# Nanobody designs against an MTH1187 family thiamine-binding protein

The starting design is a 118-residue nanobody (VHH) that lies against a mostly helical face of its target, an MTH1187 family thiamine-binding protein from a Gemmatimonadota bacterium. All structures and binding changes here come from computation, not experiment.

Target sequence: MLFNVTMIPIGAGDNLTEPIAAVVRRIADSGLSYQLTGTSTLIEGEWREVMPLLEACVNELAERHPRVYASITIDHHPGKTDRIREAVQNVEEALGREVRTEP

Starting binder: QVQLVESGGGLVRPGGSLRLSCAASGSILRFYAMGWYRQAPGKQRELVARIFDDGDTKYADSVKGRFTISRDNAKNAVYLQMNSLKPEDTAVYYCNAMAKDYLGRYYWGQGTQVTVSS

This is the structural model for those sequences.
Amino acid sequence: MLFNVTMIPIGAGDNLTEPIAAVVRRIADSGLSYQLTGTSTLIEGEWREVMPLLEACVNELAERHPRVYASITIDHHPGKTDRIREAVQNVEEALGREVRTEP
Amino acid sequence: QVQLVESGGGLVRPGGSLRLSCAASGSILRFYAMGWYRQAPGKQRELVARIFDDGDTKYADSVKGRFTISRDNAKNAVYLQMNSLKPEDTAVYYCNAMAKDYLGRYYWGQGTQVTVSS
């Protein structure tokens, strides 16, 4: 399963760097495949691997903030792996050219 | 604090077998998942096998049918039986665990070297 996740602590003001870093650290420590984007984090894994991780991320933010907003989008394609890289490759094939994946 | 200690690594010929052990400093009943990762030089760390608290298991495709993960709740240990070893199995193998607590912390061992060479 490919998860696209955004977590926003309510009451943190305009600077979200520290809360985001805490969440990303937890995702990195899980050993699951992930990619941080400009607006979200992609995580690849099974439901029972990813959902407890996301719950723990929400709980950690809730330790410091009165309210947490999270958006989770799930793309389930049985039998497919390495979907983070594959999604970029599929777009490159459709365009007939390489696309930039880094600034 | 939880400590995970791996053992059982070493040098083995292709086709040989090794059994890795991961001993926890306390009860493993507090973990909902434990597993083995490996990292070869110049490569990213990859999942090898995982065992859940209900006994379900997951394996990387490259090791299915050759490796078996198990846990022993009485001994507070997780094992990886590695059969039919290949040179591409050469890596540092790490034990990993995820706690059931509110913050769901991850624990990692220091690793044990496995070398498959003729």

Residues are numbered sequentially along each chain, not by an antibody scheme. The binder's CDR2 meets a charged patch, forming salt bridges from Arg50 to target Glu49, Asp56 to target Arg48, and Lys58 to target Glu46 and Glu49. CDR1 Tyr32 rests on target Pro52. CDR3 reaches from target Arg26 to Glu63, while framework Tyr37 and Trp108 hydrogen-bond to the target backbone at Ser30 and Asp29.

Each design edits the parent sequence, meaning the best binder so far, and replaces it only if predicted to bind better.

## 1. D54N and Y102F

The predicted binding verdict on D54N with Y102F is much worse. In the parent, CDR2 Asp54 grazes target Arg48, while CDR3 Tyr102 lies against target Asn59 and Glu63 and bonds to Asn59 through its backbone. The edits remove a charge and a hydroxyl. The variant cannot be placed reliably, so neither loss can be singled out.

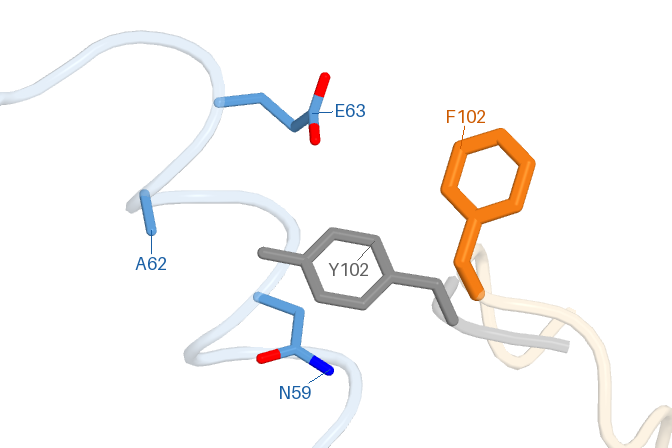
Y102F, laid onto the parent's pose near target Asn59, Ala62 and Glu63, with the old side chain gray, the new one orange and target residues blue. These views use one predicted model apiece and draw its polar contacts as dashes; the text goes by what most predictions agree on, which may be fewer bonds.

## 2. Y32Q and Y106N

Against the parent sequence, the Y32Q and Y106N variant ranks lower for predicted binding. Binder Tyr32 covers target Pro52, and Tyr106 covers target Asp29, Ser30 and Leu53. The new binding position is uncertain, but amides plausibly offer less contact surface than the rings.

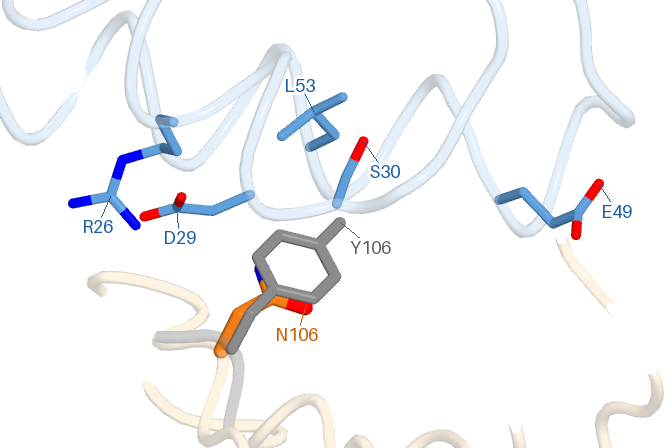
Y106N near target Asp29, Ser30 and Leu53.

## 3. Y102L and L103Y

The Y102L and L103Y form is expected to grip the target less tightly. The edits swap CDR3 neighbors: Tyr102, beside target Asn59 and Glu63, and Leu103, against target Glu60. No dependable pose emerges, though the result suggests that side-chain shape matters here even when composition is unchanged.

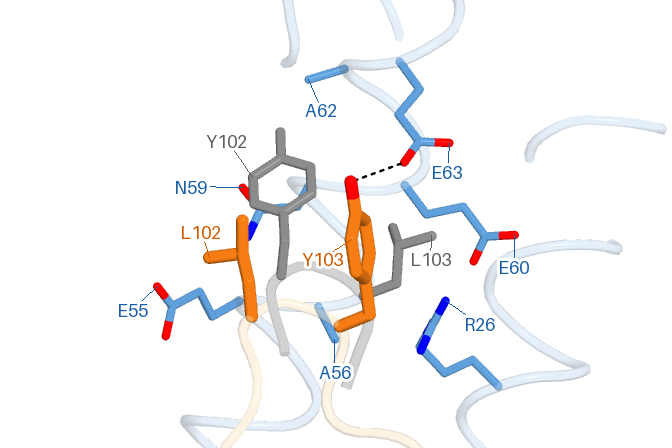
Y102L and L103Y near target Arg26, Asn59, Glu60 and Glu63.

## 4. K58E and Y102H

K58E with Y102H is flagged for a large predicted affinity loss. Binder Lys58 pairs with target Glu46 and Glu49, which would probably repel a glutamate. Histidine also gives binder position 102 a smaller ring beside target Asn59. The modelled complex is too uncertain to confirm either effect.

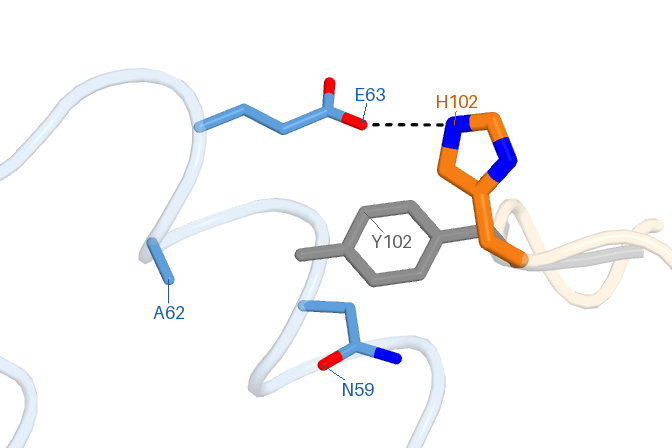
Y102H near target Asn59, Ala62 and Glu63.

## 5. F52W and Y106W

For F52W with Y106W, predicted binding improves. Binder Trp52 lies against target Arg48 and Glu49 as phenylalanine did, perhaps covering their long side chains more fully. Binder Trp106 keeps target Asp29 and Ser30 but loses Leu53, and binder Arg105 comes near the like-charged target Arg26. The contacts do not clearly explain the gain. Both edits enter the parent sequence.

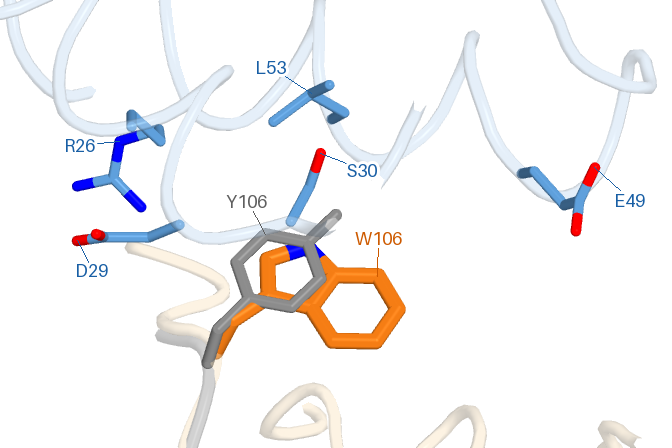
Y106W near target Asp29, Ser30 and Leu53.

## 6. A33Y and K58R

Compared with the parent sequence, the A33Y and K58R variant ranks lower in predicted binding. CDR1 Ala33 has no consistent target contact, and tyrosine only brushes target Arg48 and Glu49. Binder Arg58 still touches target Glu46 and Glu49 but forms a salt bridge only with Glu49. The added ring may crowd this patch, though the edits are not separated.

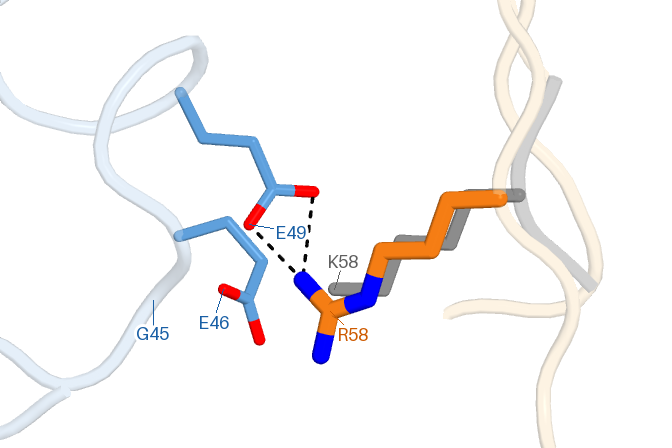
K58R near target Gly45, Glu46 and Glu49.

## 7. D56W and K58G

The D56W and K58G form is predicted to hold the target far less tightly. It removes the CDR2 charges that pair with target Arg48, Glu46 and Glu49. No trustworthy pose results, consistent with these salt bridges helping to position the loop.

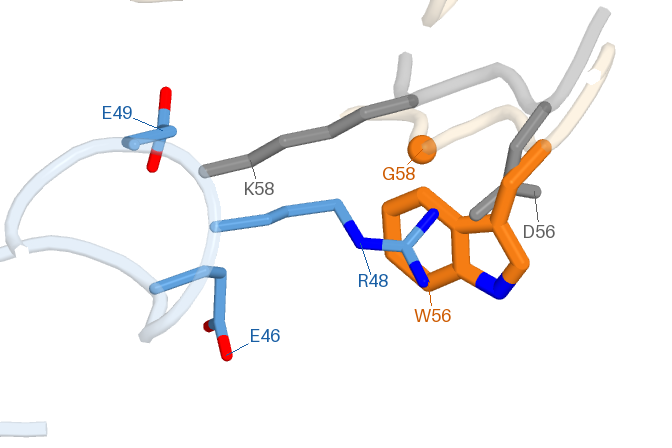
D56W and K58G near target Glu46, Arg48 and Glu49.

## 8. Y32E and Y102L

Y32E with Y102L draws a flag for a large computed affinity loss. In the current parent, binder Tyr32 hydrogen-bonds to target Arg48 and rests on Pro52; glutamate merely skims both. Binder Leu102 makes only faint contact with target Ala56 and Asn59, losing tyrosine's backbone bond and its contact with Glu63. Both rings appear to supply a fit that these replacements lack.

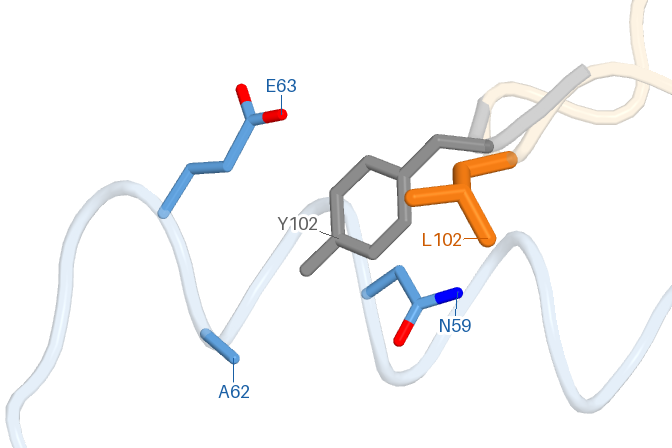
Y102L near target Asn59, Ala62 and Glu63.

## 9. K58Y and N96D

With K58Y and N96D, the computed verdict is much worse binding. Tyrosine cannot reproduce binder Lys58's salt bridges to target Glu46 and Glu49. CDR3 Asn96, which lightly touches target Ser30, becomes acidic. The pose is unresolved, but a more negative binder plausibly suits this acidic face poorly.

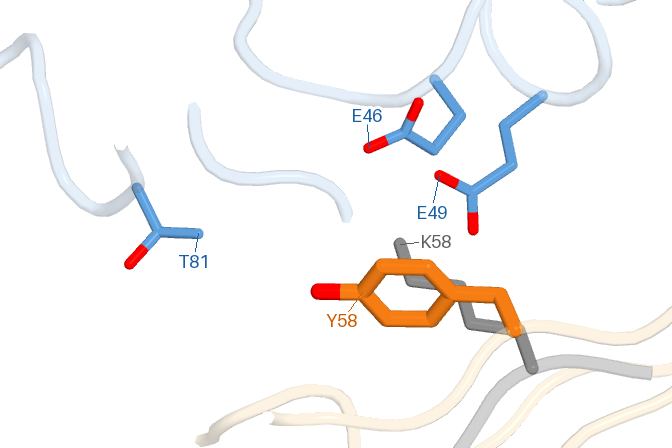
K58Y near target Glu46 and Glu49.

## 10. R50Y and W52E

Benchmarked against the parent sequence, the R50Y and W52E variant ranks far lower for predicted binding. Binder Arg50 neutralizes target Glu49, and Trp52 covers target Arg48 and Glu49. The variant has no convincing placement, possibly because Glu49 loses a positive partner and gains a negative neighbor.

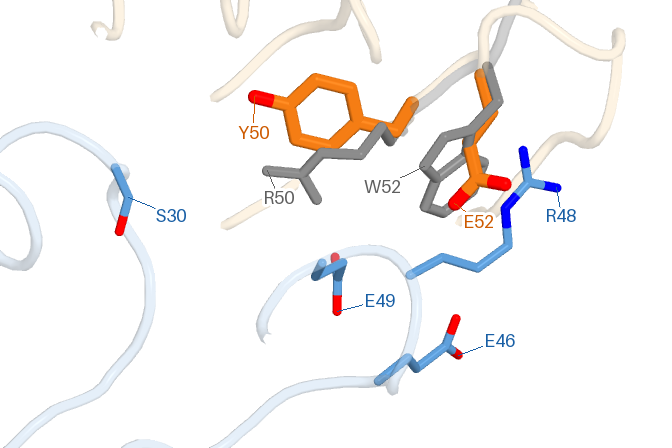
R50Y and W52E, laid onto the parent's pose near target Glu46, Arg48 and Glu49.

## 11. N96L and R105E

The N96L and R105E form is modelled as gripping the target much less tightly. Binder Leu96 loses the light touch on target Ser30. Binder Glu105 ends the like-charge encounter with target Arg26 but forms no lasting contact. Elsewhere, binder Arg50 and Lys58 fit less closely against the target glutamates, while Trp106 gains target Leu53. These shifts do not readily explain so large a drop.

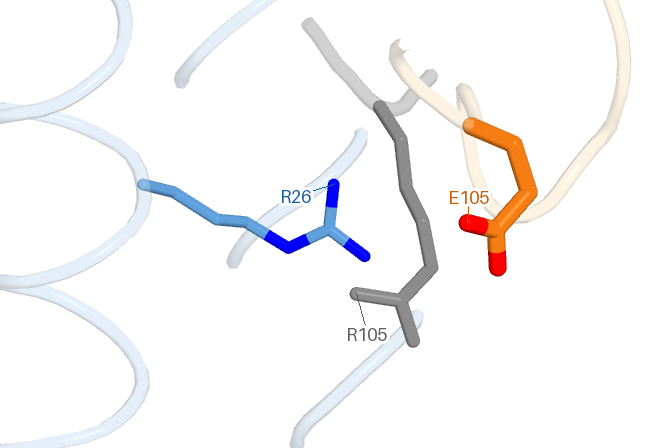
R105E near target Arg26.

## 12. D56F and G104F

The flag on D56F with G104F is a large predicted loss of affinity. Binder Asp56 gives up the charge that pairs with target Arg48. CDR3 Gly104, whose backbone bonds to target Arg26, acquires a bulky ring that may strain the loop. Without a reliable pose, both explanations remain tentative.

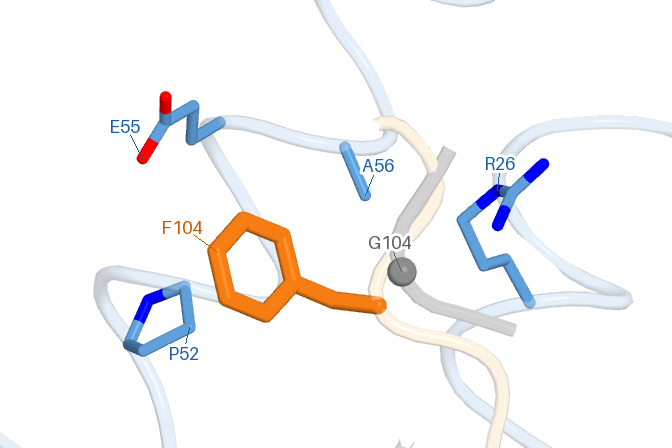
G104F near target Arg26, Pro52, Glu55 and Ala56.

## 13. R50K and L103N

Predicted binding worsens with R50K and L103N. Binder Lys50 keeps the salt bridge to target Glu49 but not arginine's close fit against it. Binder Asn103 keeps the backbone bond to target Arg26 but loses leucine's contact with Glu60. Preserving the polar links seems insufficient when the surrounding contact shrinks.

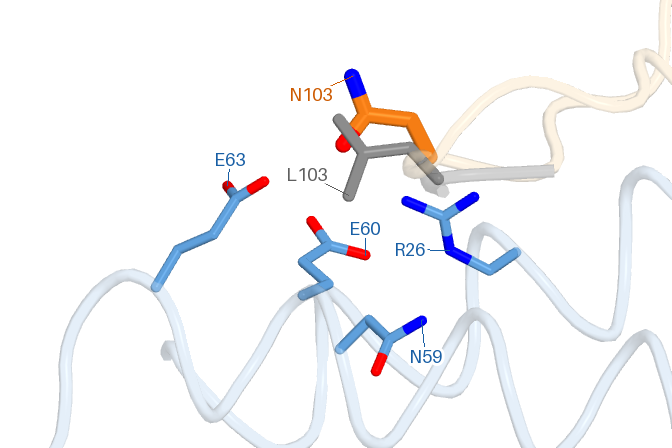
L103N near target Arg26, Asn59, Glu60 and Glu63.

## 14. D56Y and M98V

Set beside the parent sequence, the D56Y and M98V variant ranks lower for computed binding. Binder Tyr56 leans on target Arg48 without aspartate's salt bridge. CDR3 Met98 reaches target Pro52, whereas the shorter valine does not. Binder Arg50 also loses its bridge to target Glu49. New bonds from binder Tyr32 and Tyr37 to the target backbone apparently do not compensate.

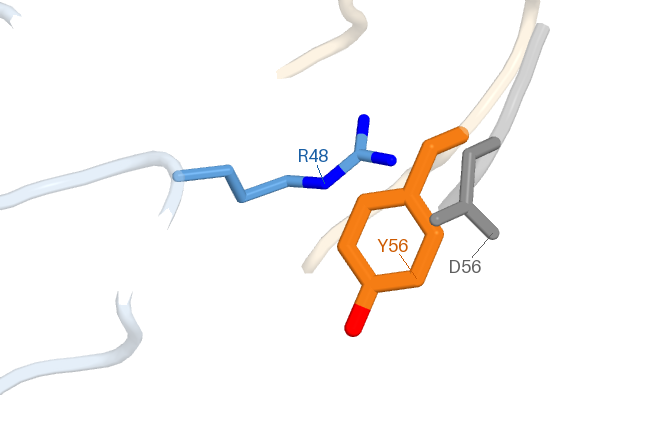
D56Y near target Arg48.

## 15. K58R and W106Y

The K58R and W106Y form is predicted to grip the target more tightly. Restored binder Tyr106 regains target Leu53, and Arg58 touches target Glu46 and Glu49, bridging to the latter. Binder Tyr37 bonds to the target's Ser30 backbone, Trp108 settles against target Asp29, and Arg105 no longer crowds target Arg26. Both edits carry forward. K58R also appears in design 6, so its company evidently matters.

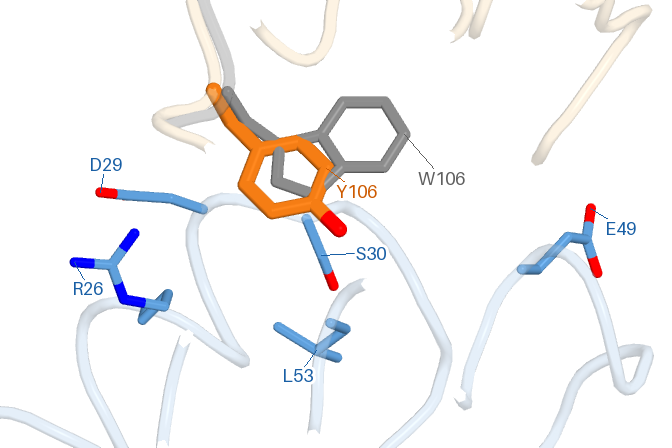
W106Y near target Asp29, Ser30 and Leu53.

## 16. M98Y and D101T

M98Y with D101T is flagged for a predicted affinity gain. Where binder Met98 rests on target Pro52, tyrosine hydrogen-bonds to that residue's backbone. CDR3 position 101 has no consistent contact before or after, though shedding a negative charge may help near an acidic surface. Binder Leu103 gains target Asn59, while the new Tyr37 and Trp108 contacts lapse. Both edits join the parent sequence, with the credit undivided.

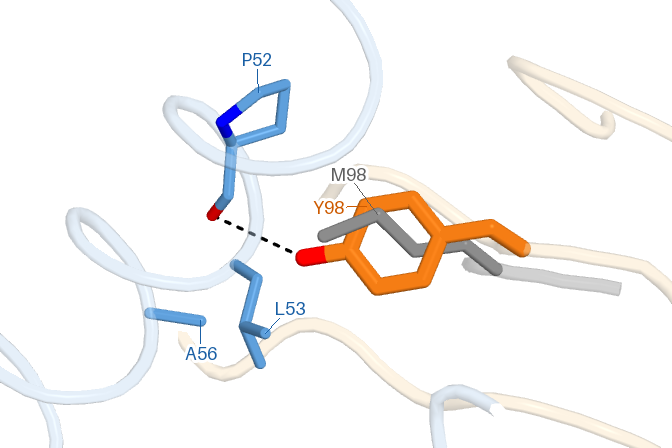
M98Y near target Pro52, Leu53 and Ala56.

## 17. Y102S and G104L

The modelled verdict on Y102S with G104L is worse binding. Binder Ser102 keeps the backbone bond to target Asn59 but loses the ring's contact with Asn59 and Glu63. Binder Leu104 still bonds to target Arg26 and now touches Pro52. Binder Tyr32 and Tyr98 both lose Pro52, suggesting that leucine displaces them.

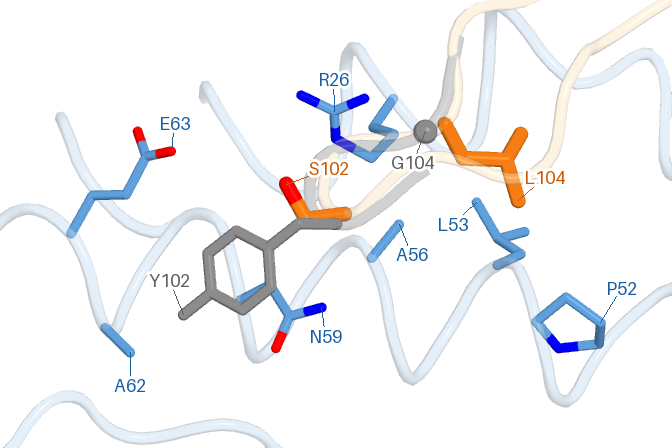
Y102S and G104L near target Arg26, Pro52, Asn59 and Glu63.

## 18. W52K and Y106K

Relative to the parent sequence, the W52K and Y106K variant ranks far lower for predicted binding. Binder Trp52 covers target Arg48 and Glu49, and Tyr106 covers target Asp29, Ser30 and Leu53. The variant's position is poorly defined. Despite the nearby acids, flexible lysines seem poor substitutes for broad rings.

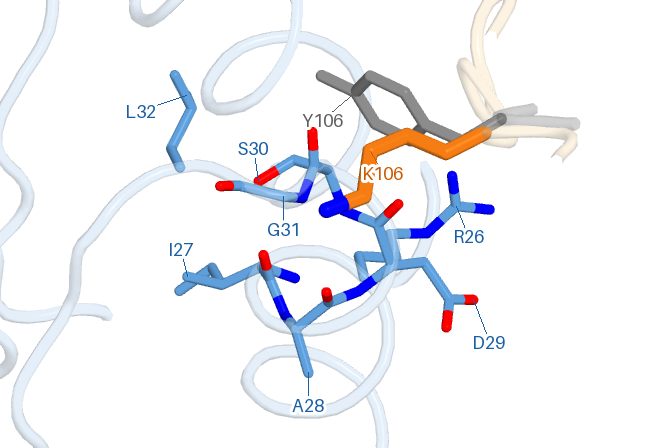
Y106K, laid onto the parent's pose near target Arg26, Asp29, Ser30 and Gly31.

## 19. R58K and Y98M

The R58K and Y98M form is expected to grip the target far less tightly. Both edits restore starting residues. Binder Lys58 bridges to target Glu46 and Glu49 but lacks arginine's close fit against Glu49. Binder Met98 touches target Pro52 without the hydrogen bond. The drop supports Arg58 and Tyr98 as a pair, without showing which matters more.

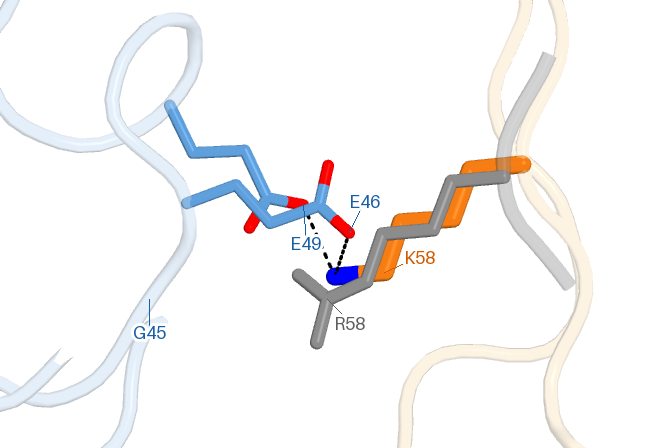
R58K near target Gly45, Glu46 and Glu49.

## What the target wants from a binder

Design 16 is the best overall, carrying F52W, K58R, M98Y and D101T relative to the start. Its predicted binding is far better than the starting design's, and its modelled interface is moderately confident.

Final binder: QVQLVESGGGLVRPGGSLRLSCAASGSILRFYAMGWYRQAPGKQRELVARIWDDGDTRYADSVKGRFTISRDNAKNAVYLQMNSLKPEDTAVYYCNAYAKTYLGRYYWGQGTQVTVSS

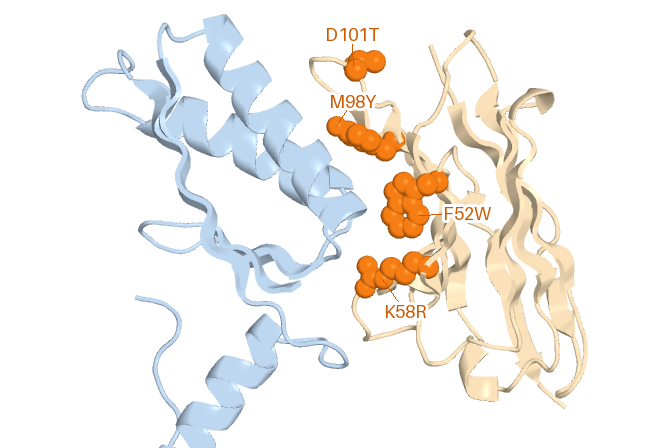
The final complex, with the target pale blue, the binder pale orange and side chains that differ from the start as orange spheres.

Every design changes two positions, so single-residue preferences are inferences. In CDR2, the predictions favor complementary charges around a large aromatic ring. Binder Arg50 pairs with target Glu49, Arg58 with Glu46 and Glu49, and Asp54 and Asp56 with Arg48. Trp52 covers target Arg48 and Glu49.

Elsewhere they favor tyrosines, which combine broad contact with hydrogen bonding. Binder Tyr32 meets target Arg48 and Pro52, Tyr98 the Pro52 backbone, Tyr102 Asn59 and Glu63, and Tyr106 Asp29, Ser30 and Leu53. Binder Leu103 adds contact with target Asn59 and Glu60, and its backbone joins that of Gly104 in holding target Arg26. Framework Tyr37 and Trp108, both unedited, rest against target Gly31.

The predictions argue against removing the CDR2 charges, adding acids near the target's glutamates, trading interface rings for small or charged side chains, and putting bulk at binder position 104.